Nanobody mutations at the surface of a ThiS family protein

This site on a ThiS family protein poses a mixed chemical problem. Hydrophobic side chains lie beside charged loops and exposed backbone, so a binder must cover the greasy surface while finding partners for the polar groups it takes out of water.

Target sequence: MPRVLFTPQLKRFTETPEVQTPATTLRAALEAAFAVNPRLRGYVLDDQGHMRPNVVAFIDGRRCQDRVLMDDTLRPDSTVHVLQALSGG

Starting nanobody (VHH): ELQLVESGGGLVQAGGSLTVSCAASGDTDSIVLYGWSRQAPGKERELVAEIDSDGDIRYADTVKGRFTISRDNAKNTLYLQMNSLKPEDTAMYYCAAITLDPDDDFYSHWGQGTQVTVSG

Folding the sequences together gives this model.
């Protein structure tokens, strides 16, 4: 099953569980993580449900480009990393 | 260990152009994302532009059409070409990189910054 991981920077603000999910798209996988901790949604998505500018997702080490639909396909062994990228310092 | 060093900042008049550079040295092979961020006095640091290992680019809406990010892999150097500069572009510009190590850990790396000041 795909795994969803959040980086330590988000742990400063809320709990960031590692989530396993049968989801086949990035959006569905993110929604599975939000179901575990609903506060994550506001840190990852804006009010329109689009990925926030300071957030980046990687699927198997490759950056996801679509911040609106997030319909990137996941393999059964995929790992999704979600970060607050290029912030802090 | 990865090091990032910015250069090329300075004073420029509104409507002018400037290119800033970032030299990367050390563990550059593990970089999965390069970017430029900026911080104006009293404001939060904001993303300006990023480029991933596949060459895919994203810009902040405030700079789209005016700024161009690029990289020279042979020199391990990241560039930001800034055209049609406005006073609101005044900020410290930081080079950043994200690395992915073999244990699937992501790390953020930052340079010291280069000041860009737009007058007029």
């Amino acid at each position: 099953m795909p795994r969803v991981l959040f980086t330590p920077q988000l742990k400063r603000f809320t709990e960031t569980p590692e989530v396993q999910t049968p989801a086949t798209t990035l959006r569905a996988a993110l929604e599975a993580a939000f179901a575990v901790n609903p506060r994550l949604r506001g840190y990852v998505l804006d009010d329109q449900g689009h990925m926030r500018p300071n957030v980046v997702a990687f699927i198997d080490g490759r950056r996801c480009q679509d911040r609106v639909l997030m319909d990137d396909t996941l393999r059964p062994d995929s790992t999704v990393h979600v970060l607050q990228a290029l912030s802090g310092g | 260990e990865l090091q990032l060093v910015e250069s090329g900042g300075g004073l420029v008049q509104a409507g002018g152009s400037l290119t800033v550079s970032c030299a990367a040295s050390g563990d550059t092979d593990s970089i999965v994302l390069y970017g430029w961020s900026r911080q104006a006095p009293g404001k939060e640091r904001e993303l300006v532009a990023e480029i991933d290992s596949d060459g895919d680019i994203r810009y902040a809406d405030t700079v789209k059409g005016r700024f161009t990010i690029s990289r020279d892999n042979a020199k391990n150097t990241l560039y930001l070409q800034m055209n049609s500069l406005k006073p609101e572009d005044t900020a410290m510009y930081y080079c950043a990189a994200i690395t992915l190590d073999p244990d699937d850990d992501f790390y953020s790396h930052w340079g010291q910054g280069t000041q860009v000041t737009v007058s007029g």

All structures and outcomes here are computed, with nothing measured by experiment. Numbering is sequential along each chain and follows no antibody scheme. Residues belong to the binder unless marked as the target's. Each step mutates the template, meaning the best design so far.

Step 1. Problem: The budget covers only variants that improve binding. Does F106Y qualify? Solution: It qualifies; predicted binding rises sharply. In CDR3, F106 rests against target F58, H81 and L83, whereas Y106 holds no steady contact in this model. Elsewhere, D52 gains a hydrogen bond to target Q65 and A96 meets target L86, while R58 loses contacts. These changes do not clearly explain so large a gain. Y106 enters the template.

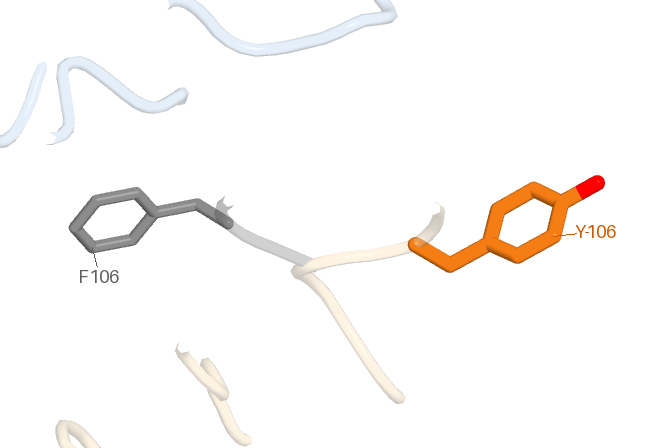
F106Y, with the old binder laid onto the new pose, the old side chain gray and the new orange; target residues, blue in close-ups, are too distant to draw. The close-ups each come from a single predicted structure, whose polar contacts are dashed; the description keeps to bonds found in a majority of the models.

Step 2. Problem: Is the nanobody a worse binder after Y34W? Solution: Yes, it is predicted to bind worse. Either ring at this CDR1 position only grazes target L86. D52 loses its bond to target Q65 and I98 leaves target F58, although other contacts form, so the larger indole may act by displacing its neighbours.

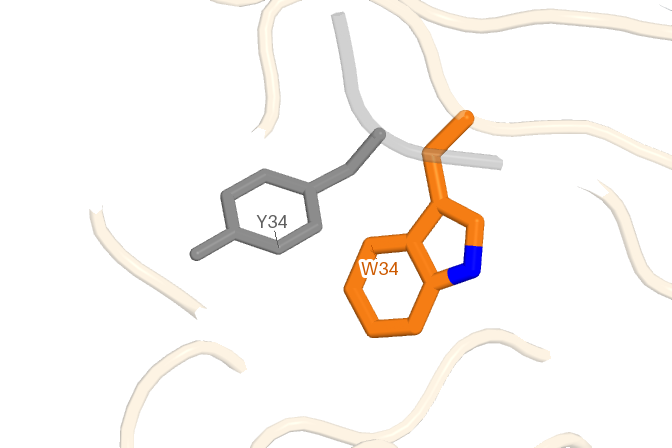
Y34W, with no target residue near enough to draw.

Step 3. Problem: Would you expect V32Y to help engage the target? Solution: No, it is predicted to hinder engagement greatly. V32 in CDR1 fits against target F58 and G61, and with tyrosine the binder cannot be placed reliably. The space probably cannot accept a ring.

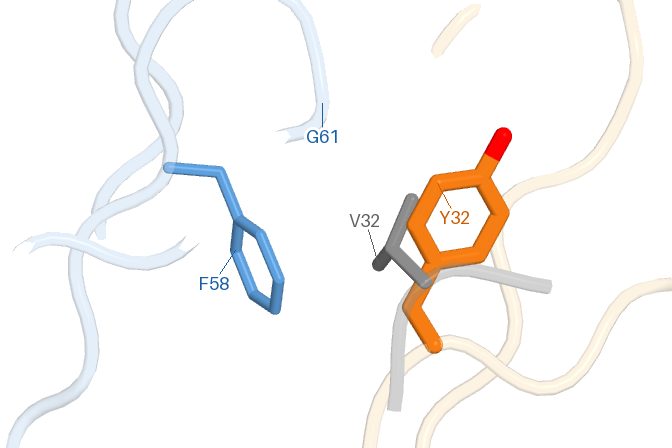
V32Y beside target F58 and G61.

Step 4. Problem: Is the S108Y variant a poorer binder than the template? Solution: No, it is a better binder in the model. S108 in CDR3 scarcely reaches target Q84. Tyrosine lies against target Q84 and L86 and hydrogen-bonds to the backbone of the former, suggesting that its length and polar tip bridge a gap that serine cannot. Y108 is carried forward.

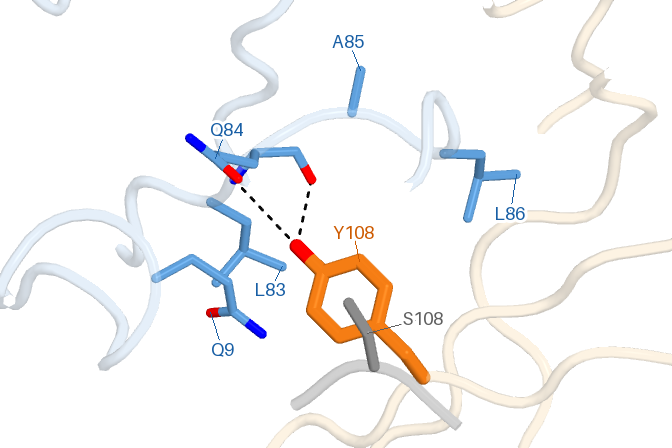
S108Y with target Q9, L83, Q84, A85 and L86.

Step 5. Problem: Make a call on I57L+I98N+Y108A: keep, cut or indifferent? Solution: Cut; predicted binding worsens greatly, and no dependable pose emerges. In the template, I57 only brushes target R63, but I98 covers target L83 and L86, and Y108 holds target Q84 and L86. Making one CDR3 contact polar and truncating the other plausibly does the damage, though no mutation is isolated.

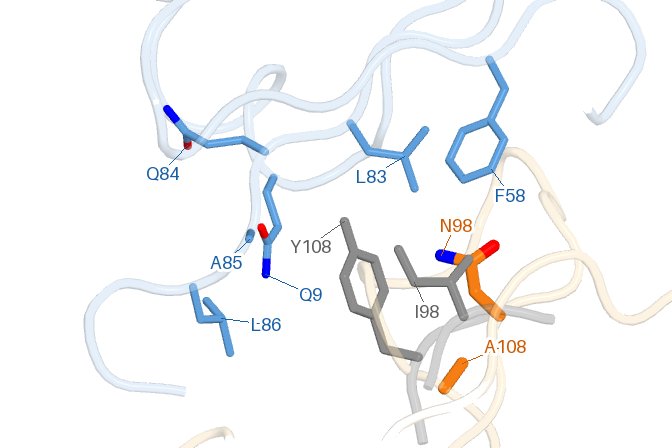
Y108A and I98N with target F58, L83, Q84 and L86.

Step 6. Problem: If only improvements are funded, does V32W+D52Q+D54E qualify? Solution: It does not; computed binding falls steeply. D52 and D54 in CDR2 originally form salt bridges with target R63 and R62, respectively. The variant docks differently, with W32 on target T7, P8 and L83, and Q52 and E54 just reaching target P8. Added bulk and lost charge may both contribute.

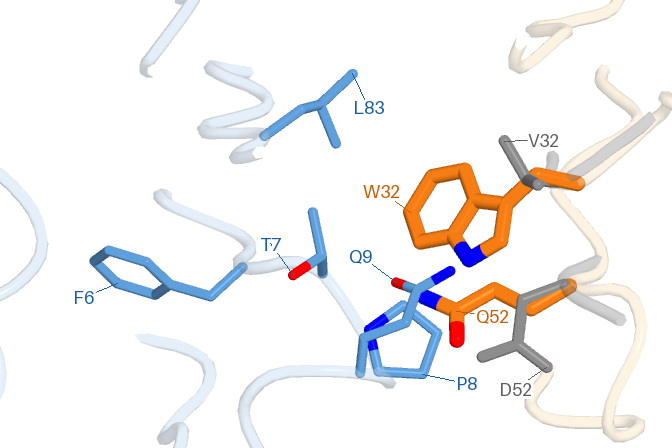
V32W and D52Q near target T7, P8 and L83, with the old binder laid onto the new pose.

Step 7. Problem: Does G35L leave a worse binder than the template? Solution: Yes, it is modelled to bind worse. G35 in CDR1 lies at the edge of target L86. With leucine the pose shifts, the new side chain merely skims target H81, and R45 and L47 lose target S87. There seems to be little room for a side chain here.

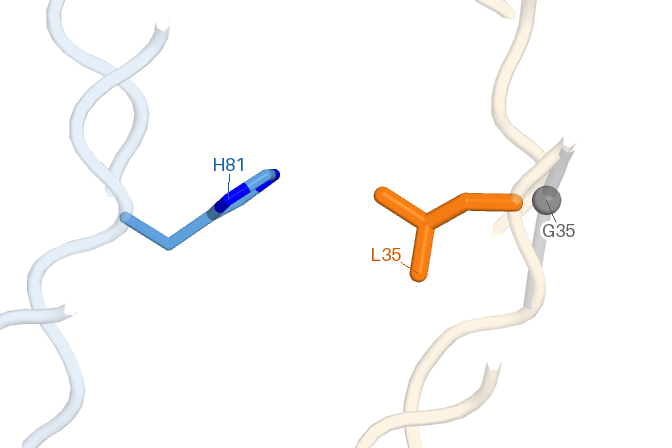
G35L near target H81, with the old binder laid onto the new pose.

Step 8. Problem: Should Y106R help the binder engage? Solution: No, it is expected to hinder engagement. In the current template, Y106 sits against target F58, H81 and L83 and hydrogen-bonds to the backbone of target G61. Arginine keeps no lasting contact, probably because a flexible, charged chain suits this largely nonpolar patch less well than a ring.

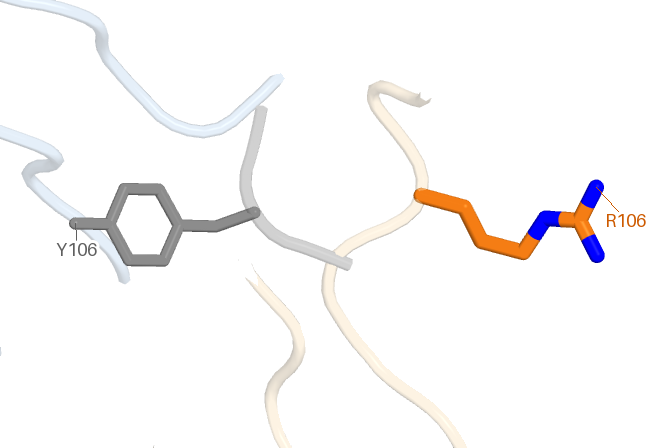
Y106R, with the old binder laid onto the new pose and no target residue near enough to draw.

Step 9. Problem: Is G35E+I98W+D104Y a poorer binder than the template? Solution: Yes, far poorer by prediction. Unlike I98, W98 misses target L86, spreading over target T7, L83, Q84 and A85. E35 and Y104 make only glancing contact, and L33 loses target F58 and L86. Crowding of the hydrophobic centre is plausible, but the blame cannot be divided.

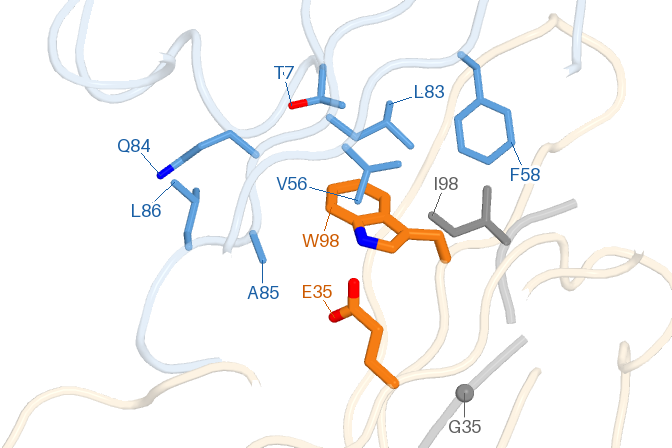
I98W and G35E with target T7, V56, F58 and L83 to L86.

Step 10. Problem: What is the call on S30G+L100R+D103S: keep, cut or indifferent? Solution: Keep; predicted binding improves. L100 in CDR3 hardly meets target G61, while arginine lies along target D60 and G61 and hydrogen-bonds to that aspartate's backbone. D104 also gains a backbone hydrogen bond to target H81. Positions 30 and 103 have no stable contact before or after, so R100 is a plausible but unproven source of the gain. All three join the template.

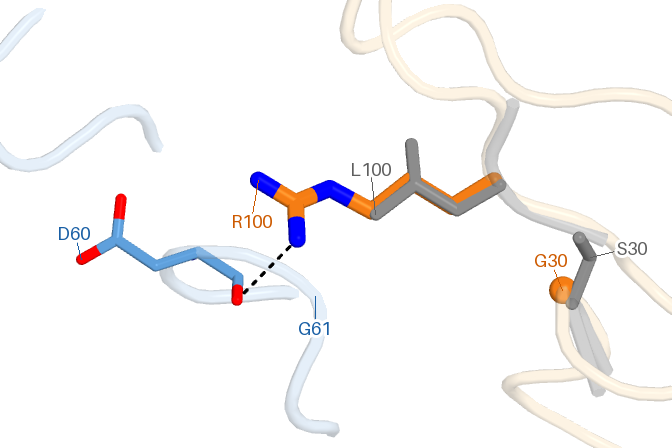
L100R and S30G with target D60 and G61.

Step 11. Problem: Does R100E earn a place in a budget reserved for improvements? Solution: It does not; modelled binding drops sharply. The hold on target D60 and G61 disappears, the pose shifts, and glutamate only grazes target Q9 and A85. Its carboxylate cannot donate arginine's hydrogen bond and may be repelled by target D60.

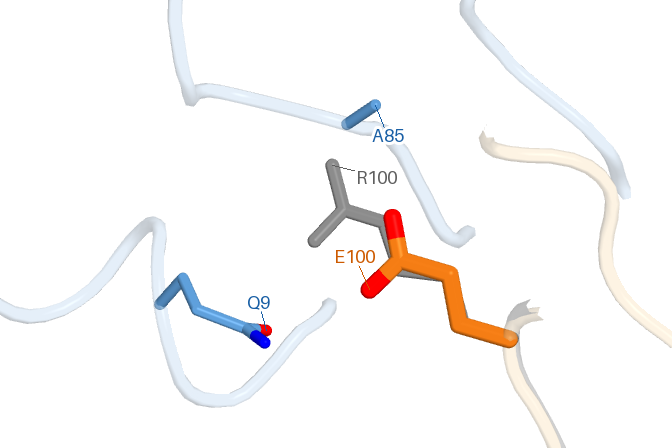
R100E near target Q9 and A85, with the old binder laid onto the new pose.

Step 12. Problem: Is the nanobody a worse binder after E50W? Solution: Yes, it is predicted to bind far worse. E50 in CDR2 forms a salt bridge with target R63, whereas the tryptophan variant has no trustworthy pose. Losing the charge pair and inserting a bulky ring could each be responsible.

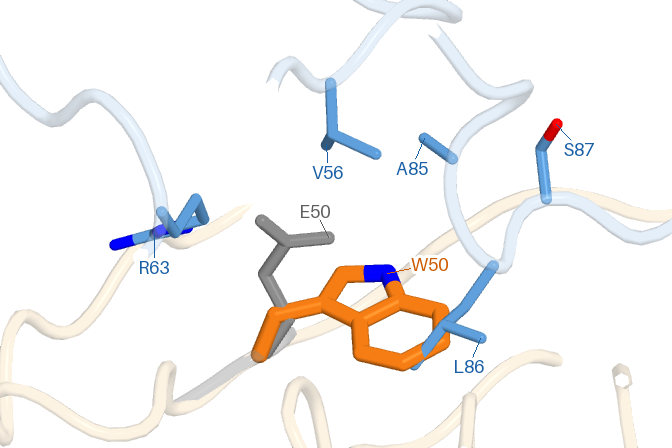
E50W near target V56, R63 and L86, with the variant laid onto the earlier pose.

Step 13. Problem: Would you expect Y108S to help engagement? Solution: No, the prediction is that it hinders greatly. Returning to serine removes the packing and backbone hydrogen bond at target Q84, leaving only faint contacts. D52 also loses its bond to target Q65, and D56 its salt bridge to target R63, so the tyrosine may steady the wider interface.

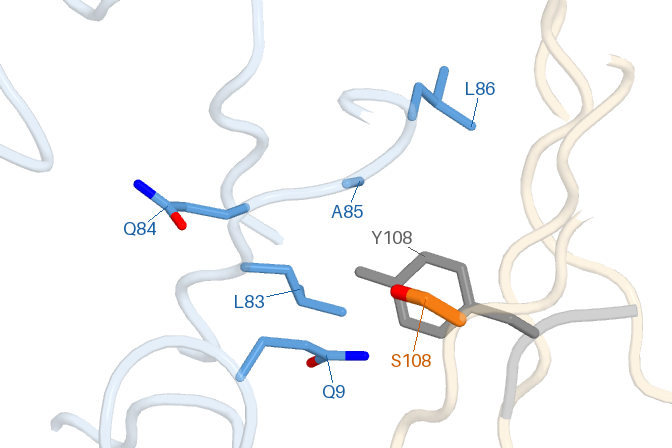
Y108S with target Q9, L83, Q84, A85 and L86.

Step 14. Problem: Is the R100N variant a poorer binder than the template? Solution: Yes, a much poorer one in the model. Asparagine hydrogen-bonds to the backbone of target Q84 and L86, but in a different pose that gives up arginine's contacts with target D60 and G61. Since a neutral replacement suffers too, arginine's reach or positive charge probably matters.

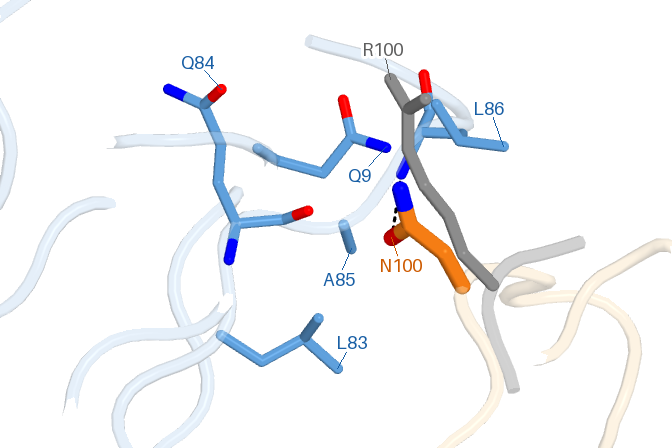
R100N near target Q9 and L83 to L86, with the old binder laid onto the new pose.

Step 15. Problem: Keep, cut or indifferent on Y34M? Solution: Indifferent; predicted binding is about flat, and Y34 stays. Methionine, like tyrosine, only brushes target L86. The position apparently tolerates a slimmer side chain better than the larger tryptophan.

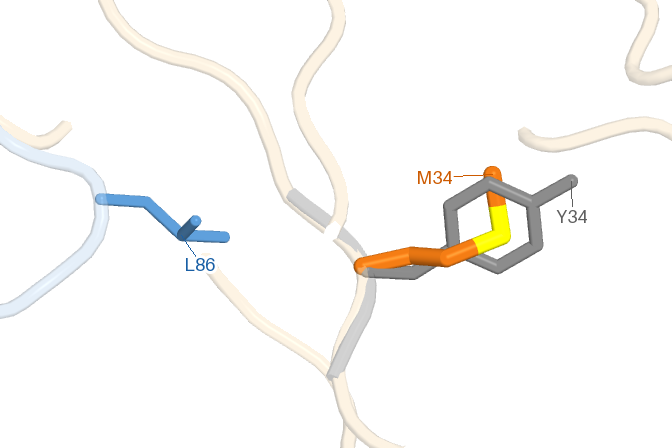
Y34M beside target L86.

Step 16. Problem: With budget only for gains, does R58F qualify? Solution: It does not; computed binding goes far down. R58 in CDR2 sits near the like charges of target R63 and R67, yet it leans on the latter and hydrogen-bonds to the backbone of target P53. Phenylalanine loses both interactions, which apparently outweigh any relief from repulsion and the new hydrogen bonds elsewhere.

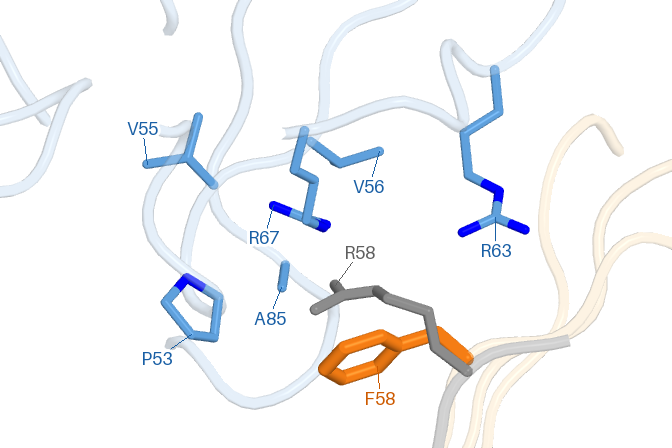
Binder R58F with target P53, R63 and R67.

Step 17. Problem: Is the binder worse than the template after D54K? Solution: Yes, it is expected to bind far worse. D54 pairs with target R62, and lysine would set a positive charge against that arginine. This likely explains why the binder adopts another pose, with K54 on target P8.

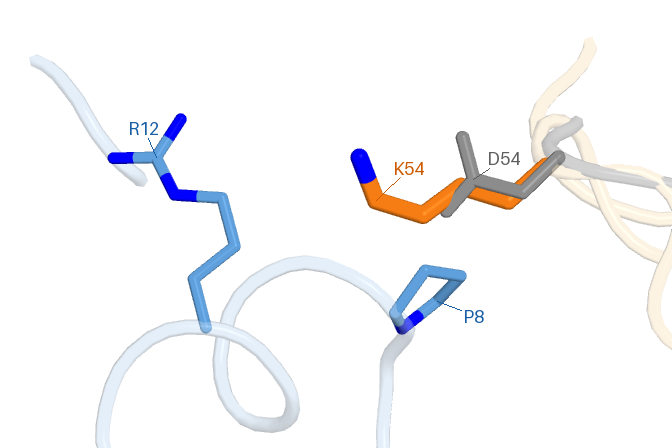
D54K near target P8 and R12, with the old binder laid onto the new pose.

Step 18. Problem: Would Y34W+G35R+A97G help the binder engage? Solution: No, it is predicted to hinder. All three original residues lightly touch target L86, and W34 and G97 lose even that. In a shifted pose, R35 bonds to the backbone of target P53 and meets target V56, but nears the like charge of target R67. The result fits the earlier cost of bulk at 34 and 35 without isolating either.

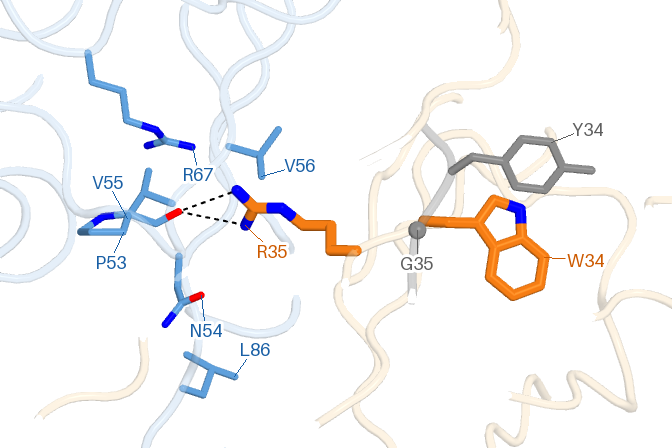
G35R and Y34W with target P53, V56, R67 and L86.

Step 19. Problem: Is the V32M variant a poorer binder than the template? Solution: Yes, far poorer by computation. Methionine still contacts target F58, but I98 loses that ring, R100 its packing on target D60, and D52 its bond to target Q65. As with tyrosine, a residue larger than valine may keep the binder from seating properly.

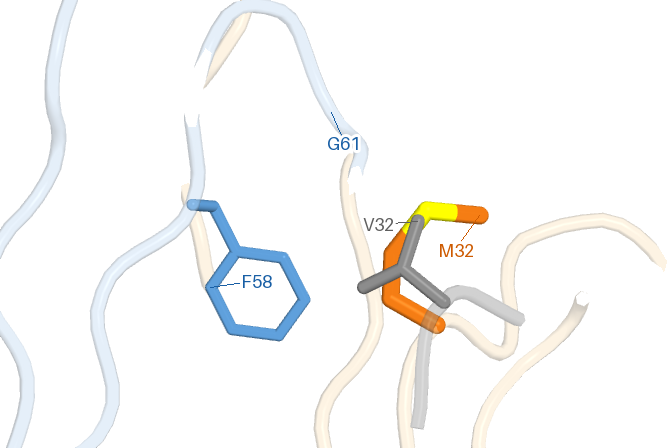
V32M beside target F58 and G61.

The best design is the template from step 10, which carries S30G+L100R+D103S+F106Y+S108Y. It is predicted to bind far better than the start, and its interface is modelled with confidence.

Final sequence: ELQLVESGGGLVQAGGSLTVSCAASGDTDGIVLYGWSRQAPGKERELVAEIDSDGDIRYADTVKGRFTISRDNAKNTLYLQMNSLKPEDTAMYYCAAITRDPSDDYYYHWGQGTQVTVSG

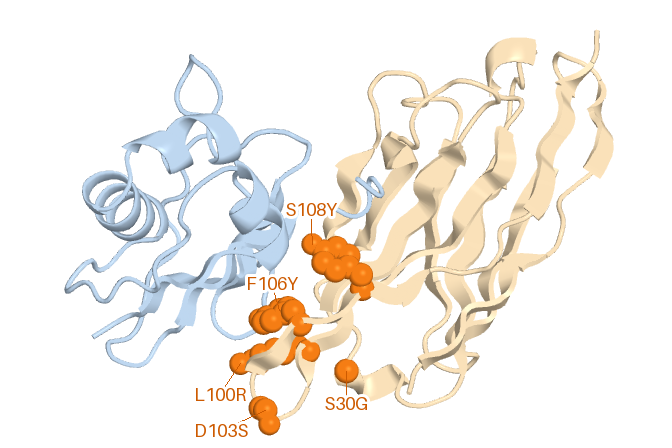
The final complex, with the target pale blue, the binder pale orange and the side chains that differ from the start as orange spheres.

The predictions favor a binder that covers target F58, L83 and L86 with well-fitted hydrophobic side chains: a small V32, along with L33, L47, A96, I98 and W110. Tyrosines at 106 and 108 combine packing with hydrogen bonds to the target's backbone. Acidic residues at 50, 52, 54 and 56 answer target R62 and R63, while arginines at 58 and 100 reach the backbone of target P53 and D60, respectively.

They disfavor added bulk at 32, 34 and 35, loss of the CDR2 acids, replacement of either arginine, and removal of the rings at 106 and 108. New contacts that come with a displaced pose do not make up for the ones lost in any of these models.